# Changing an antibody against an Aquificota YPEB-domain protein

The target was a peptidase propeptide and YPEB domain-containing protein from Aquificota, or possibly one domain of it, and the binder was an antibody Fv.

Target sequence: MLFQKSFWLNLVLLVGFSFSCPASISIEDAIRIAKPYVGEVIHSSKGQSKKTGECYYRVRGTEGTALIDAKDGKLIRFYRSR

Starting design: VH: QVQLTESGPGLVAPSQSLSITCTVSGFSSTYYVDHWVRQPPGKGLEWLVVISPIGNTYYNSALKSRLSISKDNSKSQVFLKMNSLQTDDTAMYYCARLGLTWYWGQGTTLTVSS VL: DIELTQSPATLSVTPGDSVSLSCRASQSVSNSLHWYQQKSHESPRLLIKYANRLLSGIPSRFSGSGSGTDFTLSINSVETEDFGMYFCQQDTRYPITFGGGTKLEIK

Folding the sequences together gives this model.
Amino acid sequence: MLFQKSFWLNLVLLVGFSFSCPASISIEDAIRIAKPYVGEVIHSSKGQSKKTGECYYRVRGTEGTALIDAKDGKLIRFYRSR
Amino acid sequence: QVQLTESGPGLVAPSQSLSITCTVSGFSSTYYVDHWVRQPPGKGLEWLVVISPIGNTYYNSALKSRLSISKDNSKSQVFLKMNSLQTDDTAMYYCARLGLTWYWGQGTTLTVSS
Amino acid sequence: DIELTQSPATLSVTPGDSVSLSCRASQSVSNSLHWYQQKSHESPRLLIKYANRLLSGIPSRFSGSGSGTDFTLSINSVETEDFGMYFCQQDTRYPITFGGGTKLEIK
């Protein structure tokens, strides 16, 4: 009877836990960049694109929501409130 | 290498209109916001207006009836217009790119006098 | 509008003195309070962002403290190049507002 490879399973589990996306700008900077789009800020959070792994800030305000690229502060998208 | 340069008329008579241009060089302008700020001689700074890359604007409410801001992203220019000038509009006028950056132009002087 | 009140209006000091400049906000600005220096005939120069974050290239004798409504700019051992105007500025809410300034002058 061949018993193999419990060693392989140990390595796979360690790889999955290190997704912290780096950001070159702070949440405070992202909020300042977002204010002309969103107006009064209500909520902000950091997100990560599942497709690219890149970080962004989501800033929601009275006029809408802006997604701000966490590396360079570029507007990714703006959703205007109804 | 980033430079903001204001240009305007210098001297105008009361009741006339002001047009000032801010030209931005050495910088990508597509994702930053631009402000106008003024400073009367010997006094503090007064924020006037902001414009976003997509045209969202907020005006200082005390001046909103007399101000308009616009921009031309293809030329990296921002424009300020102010109507119904009075002598107390005499000031240094600055454009500023505030956000990730904290760049100020050198300013342009407006004198409103008969 | 958020009013920023700076005190004192004028500080007259000898080089080598240590000073503190006060900025008080009429309502909370969290840490969105920034300090500028302005010398005669020059544009404003940012010294400190977000209450206490010293910009690269600014001498370490400058420091900032506070949050909410009460903020302080400190200069440890004033040098002759430090004389000029100092402004606080908030951008928590529009309109962006500035304090009236503190003039630091030689005694």

All structures and binding outcomes here were predicted, not measured. Residues are numbered sequentially along each chain.

The starting antibody straddled the target's helix from Glu28 to Val38. Heavy-chain CDR-H2 covered target Pro36 and Tyr37, while CDR-H1 and CDR-H3 reached the loop holding target Asp72 and Lys74. The light chain met the helix's charged Glu28, Asp29, Arg32 and Lys35.

Each candidate made three changes to the template, the best design so far, so the role of any single change is an inference.

## Aspartate in place of heavy-chain Tyr31, arginine in place of Tyr58, proline in place of Leu100

Tyr31 lay against target Lys74, Tyr58 met target Pro36 and the Gly39 backbone, and Leu100 touched target Ile25 and Asp72. The candidate came out ahead in the prediction and became the template.

Asp31 formed a salt bridge with target Lys74. Arg58 formed another with target Glu63 and hydrogen-bonded to the backbone of Lys35 and Pro36, while Pro100 still touched target Asp72. The new charge pairs probably helped.

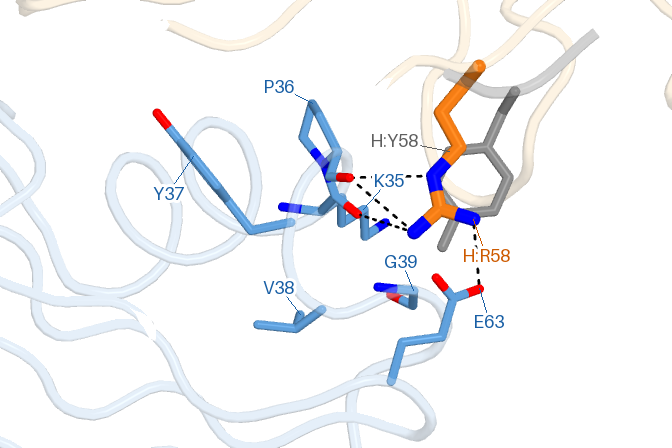
Arginine (orange) in place of heavy-chain Tyr58 (gray), near target Lys35, Pro36 and Glu63 (blue). These views use one predicted model apiece and draw its polar contacts as dashes; a bond that most other predictions lack is treated as absent in the text.

## Lysine in place of heavy-chain Val50, tyrosine in place of Asn56; glutamate in place of light-chain His34

Val50 touched target Pro36, Asn56 touched target Tyr37, and His34 hydrogen-bonded to target Arg32. Predicted affinity fell sharply, and no reliable pose emerged. Burying lysine's charge against proline may have been costly.

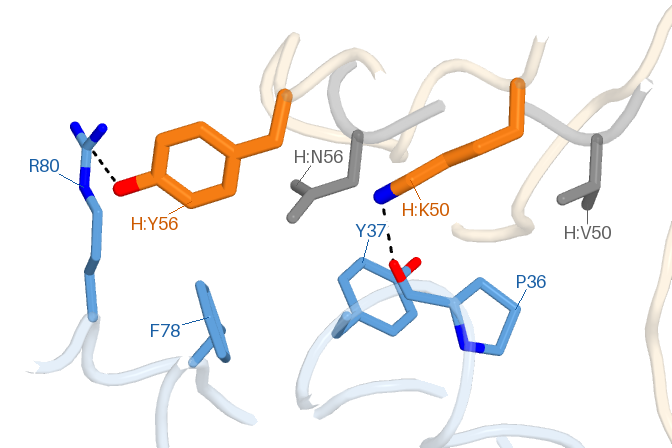
Tyrosine and lysine in place of heavy-chain Asn56 and Val50, near target Pro36 and Tyr37.

## Aspartate in place of heavy-chain Tyr32, alanine in place of Val50; glutamate in place of light-chain Asp91

Tyr32 hydrogen-bonded to the target's Asp72 backbone, Val50 met target Pro36, and Asp91 paired with target Arg32. This candidate ranked far worse, its placement uncertain. Glutamate preserved the charge but was perhaps too long, and both heavy-chain changes removed packing surface.

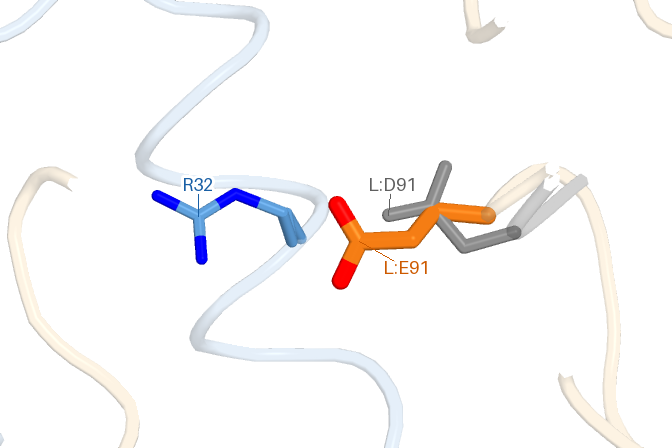
Glutamate in place of light-chain Asp91, beside target Arg32.

## Leucine in place of heavy-chain Tyr32, threonine in place of Asn56; phenylalanine in place of light-chain Asp91

Tyr32 also rested on target Gly73 and Lys74, while Asn56 met target Tyr37 and Asp91 held target Arg32. The changes were predicted to diminish binding greatly and left the pose unresolved. Phenylalanine cannot form a salt bridge, one plausible cause.

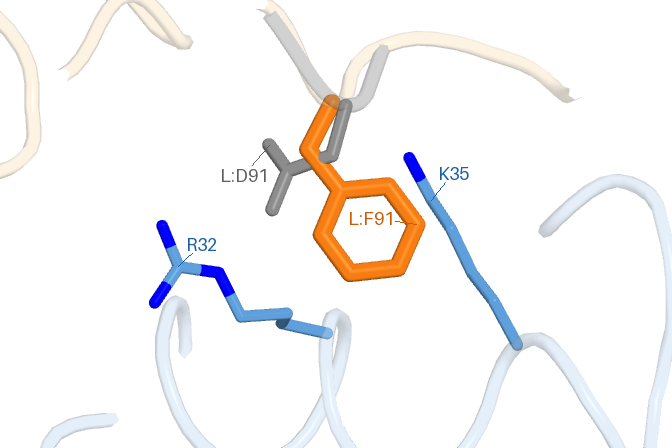
Phenylalanine in place of light-chain Asp91, overlaid on the template's pose near target Arg32 and Lys35.

## Arginine in place of heavy-chain Tyr32, histidine in place of Arg58; methionine in place of light-chain Arg53

Tyr32 bordered target Lys74, while Arg58 and Arg53 paired with target Glu63 and Glu28, respectively. The candidate came out far behind in the prediction, without a dependable structure. It may have suffered from giving up charge pairs and putting a positive charge beside lysine.

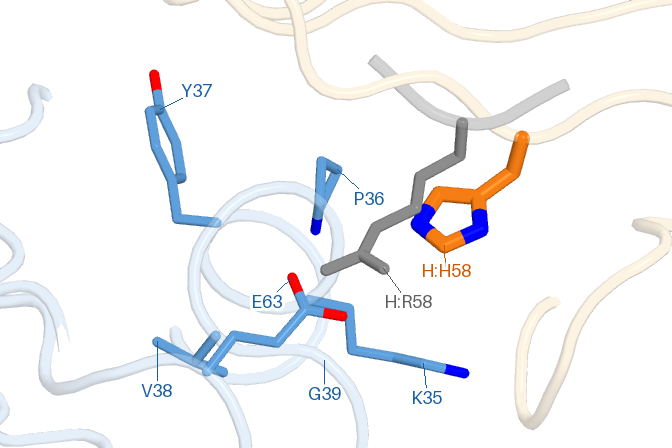
Histidine in place of heavy-chain Arg58, near target Pro36 and Glu63.

## Tryptophan in place of heavy-chain Asp31, leucine in place of Pro100, glutamine in place of Trp102

Asp31 paired with target Lys74, Pro100 touched target Asp72, and Trp102 grazed target Arg32. The result was expected to be a much weaker binder and could not be placed reliably. Losing aspartate's charge possibly contributed.

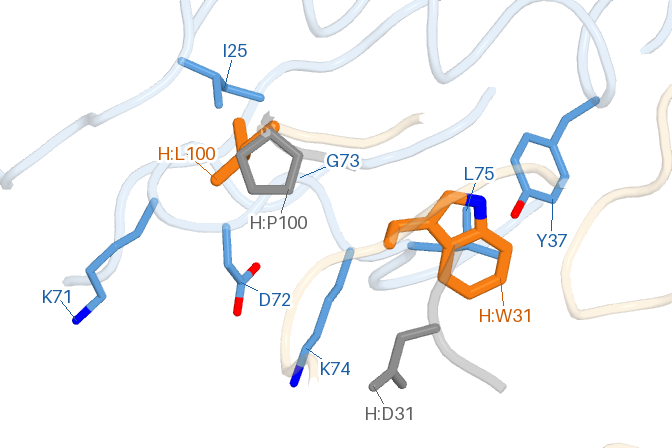
Tryptophan and leucine in place of heavy-chain Asp31 and Pro100, overlaid on the template's pose near target Asp72 and Lys74.

## Valine in place of heavy-chain Ile54, tyrosine in place of Arg58; phenylalanine in place of light-chain His34

Ile54 sat against target Tyr37, Leu75 and Phe78, Arg58 paired with target Glu63, and His34 hydrogen-bonded to target Arg32. The candidate ranked worse.

Val54 no longer reached target Leu75. Tyr58 and Phe34 still touched target Pro36 and Arg32, respectively, but lacked their predecessors' polar bonds, suggesting that packing alone was a poor substitute.

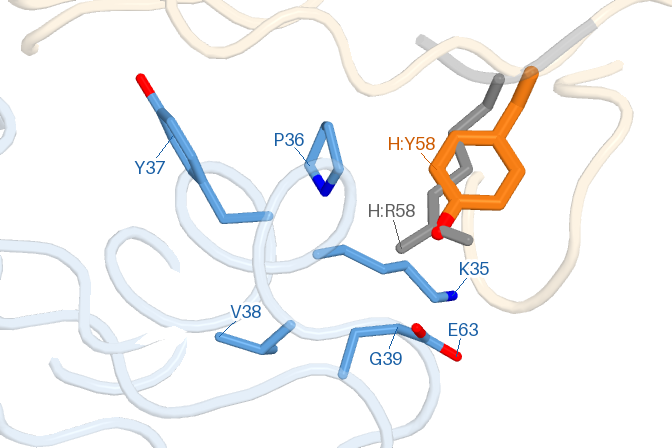
Tyrosine in place of heavy-chain Arg58, near target Pro36 and Glu63.

## Proline in place of heavy-chain Ser52, glutamine in place of Asn56; arginine in place of light-chain Tyr50

Ser52 and Asn56 touched target Tyr37, and Tyr50 lay against target Glu28 and Asp29, hydrogen-bonding to both. Predicted affinity dropped steeply, with no clear pose. Although arginine complements acids, the tyrosine's shape may have mattered more.

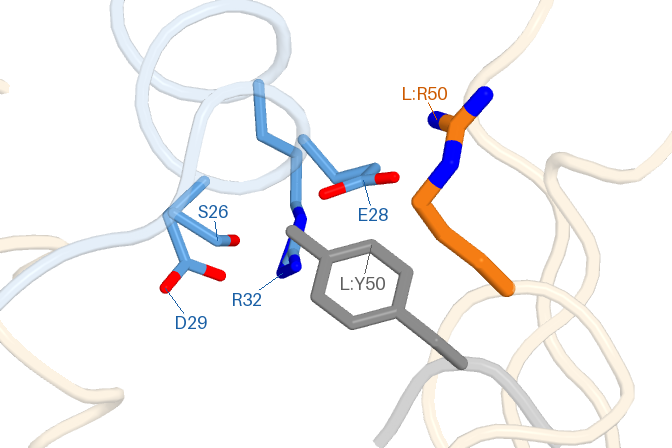
Arginine in place of light-chain Tyr50, near target Glu28 and Asp29.

## Leucine in place of heavy-chain Ser29, tyrosine in place of Gly99; lysine in place of light-chain Arg53

Ser29 had no consistent target contact, Gly99 only brushed target Ile33, and Arg53 paired with target Glu28. These changes were predicted to boost binding greatly and were carried forward.

Tyr99 packed against target Arg32 and Ile33, whereas neither Leu29 nor Lys53 made a lasting contact. Heavy-chain Pro100 also reached target Ile33, and light-chain Ser32 gained a hydrogen bond to target Arg32. Filling the space left by glycine was the likeliest benefit.

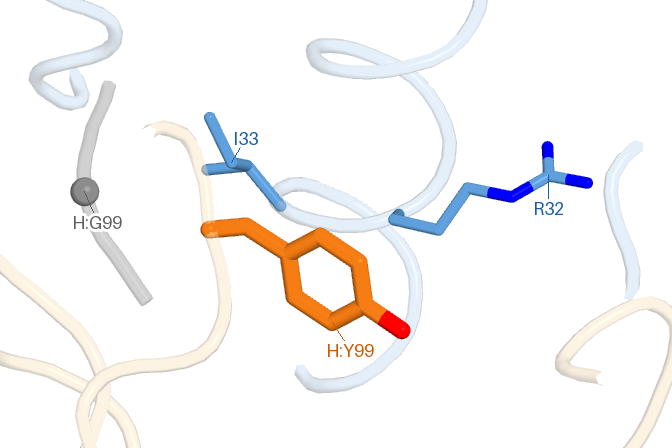
Tyrosine in place of heavy-chain Gly99, near target Arg32 and Ile33, with the old binder overlaid on the new pose.

## Glutamate in place of heavy-chain Asp31, isoleucine in place of Asn56; arginine in place of light-chain Tyr94

The old residues met target Lys74, Tyr37 and Lys35, respectively. This candidate ranked far worse and had no trustworthy pose. Arginine may have repelled target Lys35, or branched isoleucine may have fitted poorly.

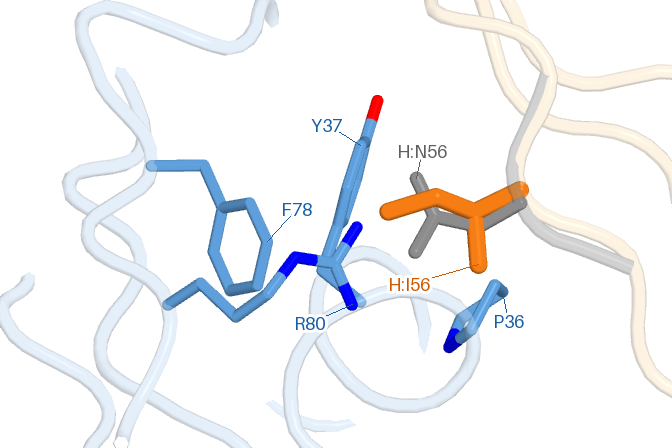
Isoleucine in place of heavy-chain Asn56, overlaid on the template's pose near target Tyr37 and Arg80.

## Aspartate in place of heavy-chain Pro100; isoleucine in place of light-chain Asp91, phenylalanine in place of Tyr94

Pro100 now rested on target Ile25, Asp29 and Ile33, Asp91 paired with target Arg32, and Tyr94 touched target Lys35. Predicted affinity fell a long way, leaving the contacts unknown. An acid beside target Asp29 and the removal of Arg32's partner were both plausible penalties.

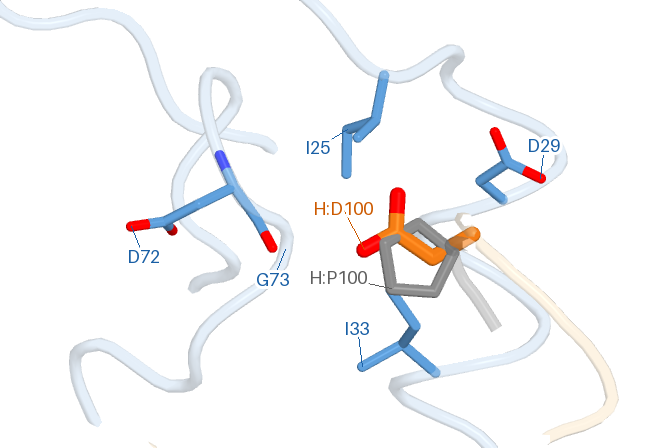
Aspartate in place of heavy-chain Pro100, overlaid on the template's pose near target Ile25, Asp29 and Ile33.

## Glutamine in place of heavy-chain Asp31, tryptophan in place of Pro53; lysine in place of light-chain Asn31

Asp31 paired with target Lys74, Pro53 touched target Tyr37, and Asn31 skimmed target Glu28. The prediction put this candidate far behind.

Trp53 spread across target Ile33, Ala34, Tyr37 and Leu75, and Gln31 made a backbone hydrogen bond to target Leu75. However, the Lys74 salt bridge vanished, as did light-chain Asp91's bond to target Lys35. The broader contact apparently did not compensate.

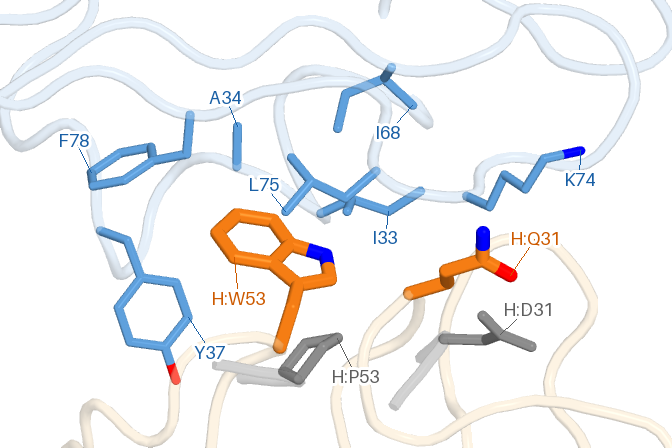
Tryptophan and glutamine in place of heavy-chain Pro53 and Asp31, near target Tyr37, Lys74 and Leu75.

## Asparagine in place of heavy-chain Tyr32, tyrosine in place of Ile54; lysine in place of light-chain Tyr50

Tyr32 contacted target Asp72 and Lys74, Ile54 target Tyr37 and Phe78, and Tyr50 target Glu28, Asp29 and Arg32. A much weaker binder was expected, with no settled pose. Removing two well-connected aromatic rings may explain it.

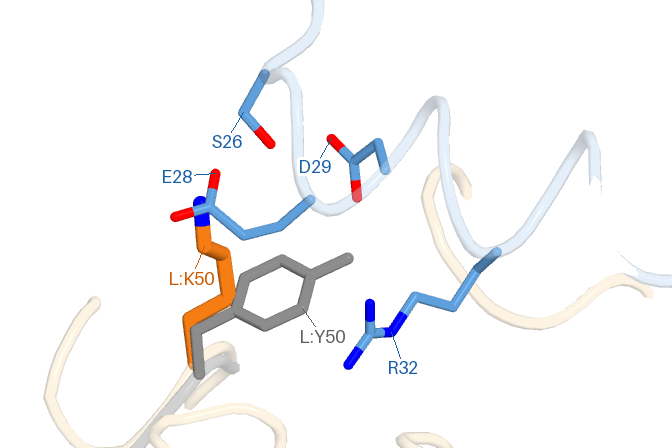
Lysine in place of light-chain Tyr50, overlaid on the template's pose near target Glu28, Asp29 and Arg32.

## Proline in place of heavy-chain Ser52; lysine in place of light-chain Ser32, arginine in place of Tyr94

Ser52 touched target Tyr37, Ser32 hydrogen-bonded to target Arg32, and Tyr94 lay on target Lys35. The candidate ranked far worse.

Pro52 kept its contact, but Lys32 found no stable partner and Arg94 only grazed target Lys35 and Gly39. Heavy-chain Asp31 also lost its salt bridge. The added positive charges probably suited this basic patch poorly.

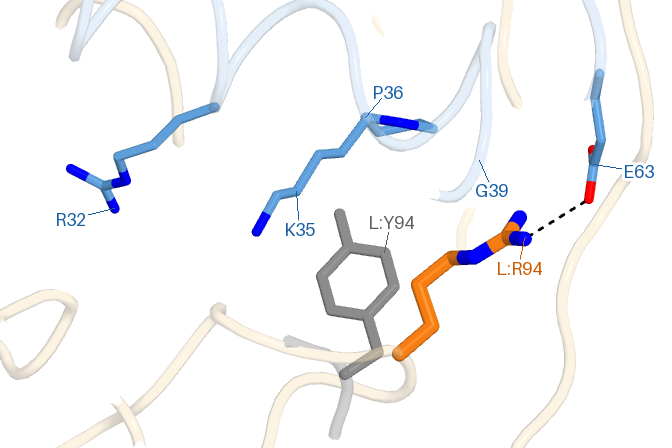
Arginine in place of light-chain Tyr94, near target Lys35 and Gly39.

## Isoleucine in place of heavy-chain Val50, glutamate in place of Tyr99, methionine in place of Pro100

Val50 touched target Pro36, Tyr99 target Arg32 and Ile33, and Pro100 target Ile25, Asp29 and Ile33. Predicted affinity was essentially unchanged, and the template stayed.

The replacements kept those contacts and Met100 added target Asp72, though some contacts elsewhere slipped. These positions seemed to accept other side chains that covered the same surface.

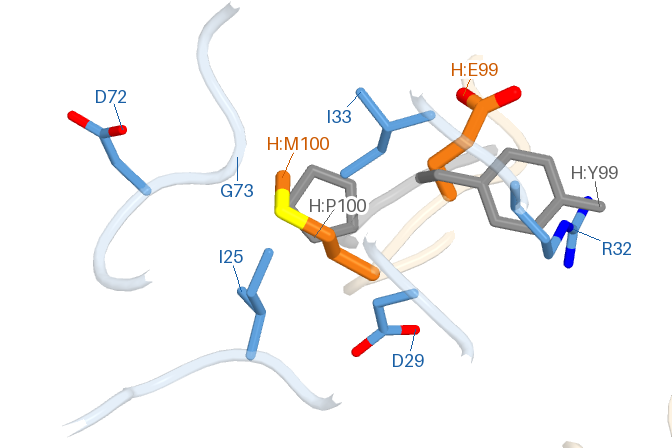
Methionine and glutamate in place of heavy-chain Pro100 and Tyr99, near target Ile25, Arg32 and Ile33.

## Alanine in place of heavy-chain Val33; asparagine in place of light-chain Arg93, leucine in place of Ile96

Val33 brushed target Ile33 and Pro36, Arg93 brushed target Lys35 and Glu40, and Ile96 had no regular target contact. The candidate ranked better and became the template.

Asn93 only grazed target Lys35, and Ala33 and Leu96 made no persistent contact, so the contacts did not explain the gain.

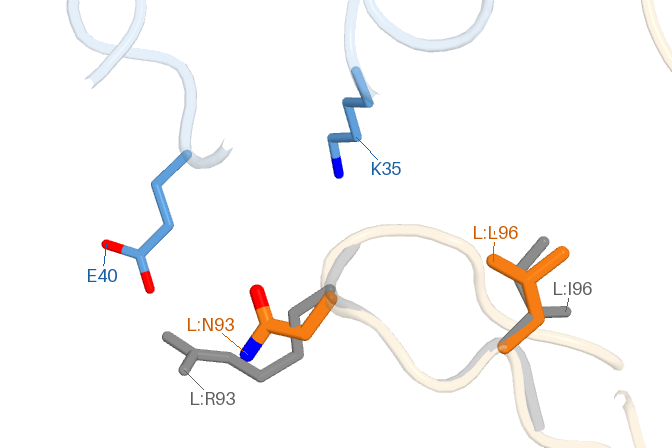
Asparagine and leucine in place of light-chain Arg93 and Ile96, with target Lys35 and Glu40.

## Phenylalanine in place of heavy-chain Asp31, threonine in place of Ser52, tyrosine in place of Arg58

Asp31 and Arg58 paired with target Lys74 and Glu63, and Ser52 touched target Tyr37. The changes were predicted to diminish binding sharply.

Phe31 still lay on target Lys74, and Thr52 and Tyr58 both met target Pro36. Both salt bridges were gone, however, which was the likely cost.

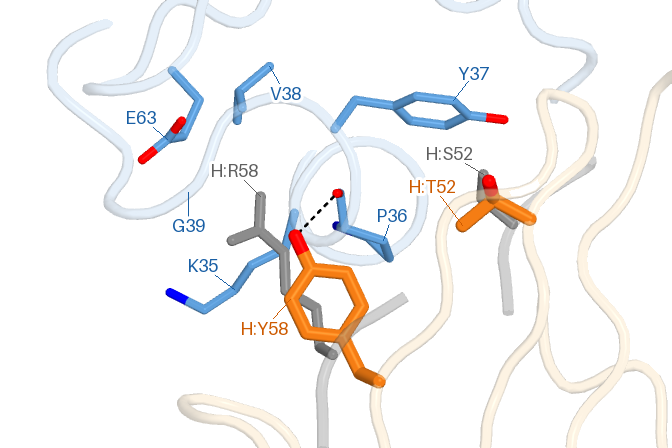
Tyrosine and threonine in place of heavy-chain Arg58 and Ser52, near target Pro36, Tyr37 and Glu63.

## Histidine in place of heavy-chain Ser52, tryptophan in place of Arg58, lysine in place of Pro100

Ser52 met target Tyr37, Arg58 target Pro36 and Glu63, and Pro100 target Ile25, Asp29 and Ile33. The candidate came out far behind in the prediction, its pose uncertain. The rings may have crowded the helix, and tryptophan offered Glu63 no charge partner.

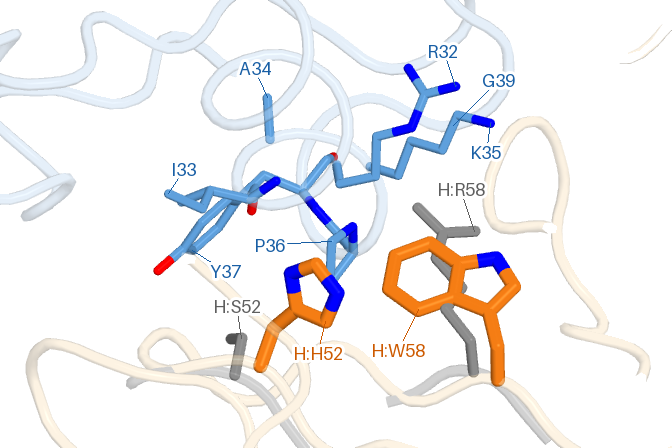
Tryptophan and histidine in place of heavy-chain Arg58 and Ser52, overlaid on the template's pose near target Pro36 and Tyr37.

## The changes carried forward

The best design was the last template, which ranked far better than the start and had a confidently predicted interface. It carried heavy-chain Leu29, Asp31, Ala33, Arg58, Tyr99 and Pro100, with light-chain Lys53, Asn93 and Leu96.

Final design: VH: QVQLTESGPGLVAPSQSLSITCTVSGFSLTDYADHWVRQPPGKGLEWLVVISPIGNTRYNSALKSRLSISKDNSKSQVFLKMNSLQTDDTAMYYCARLYPTWYWGQGTTLTVSS VL: DIELTQSPATLSVTPGDSVSLSCRASQSVSNSLHWYQQKSHESPRLLIKYANKLLSGIPSRFSGSGSGTDFTLSINSVETEDFGMYFCQQDTNYPLTFGGGTKLEIK

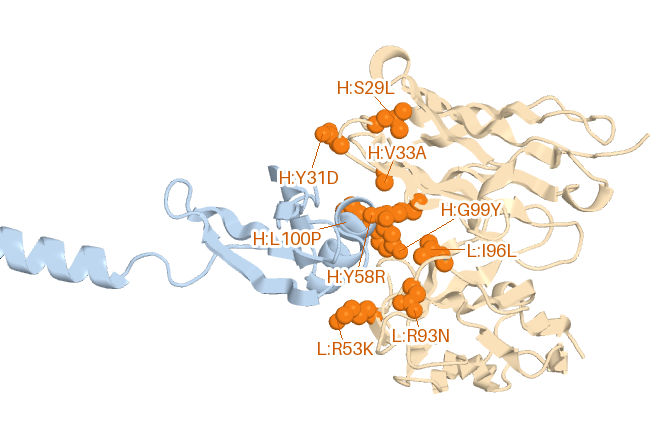
The final complex, with the target pale blue, the binder pale orange and side chains that differ from the start as orange spheres.

## What this target wants from a binder

Although no change was tested alone, the predictions favored three charge pairs: heavy-chain Asp31 with target Lys74, heavy-chain Arg58 with target Glu63, and light-chain Asp91 with target Arg32.

They also favored covering target Ile25, Arg32 and Ile33 from heavy-chain positions 99 and 100, with some freedom in the side chains used. The best design kept compact CDR-H2 residues around target Pro36 and Tyr37, along with hydrogen-bonding tyrosines at heavy-chain 32 and light-chain 50.

The predictions argued against trading those salt bridges for aromatic packing, putting bulky rings in CDR-H2, or pointing positive light-chain residues at target Arg32 and Lys35.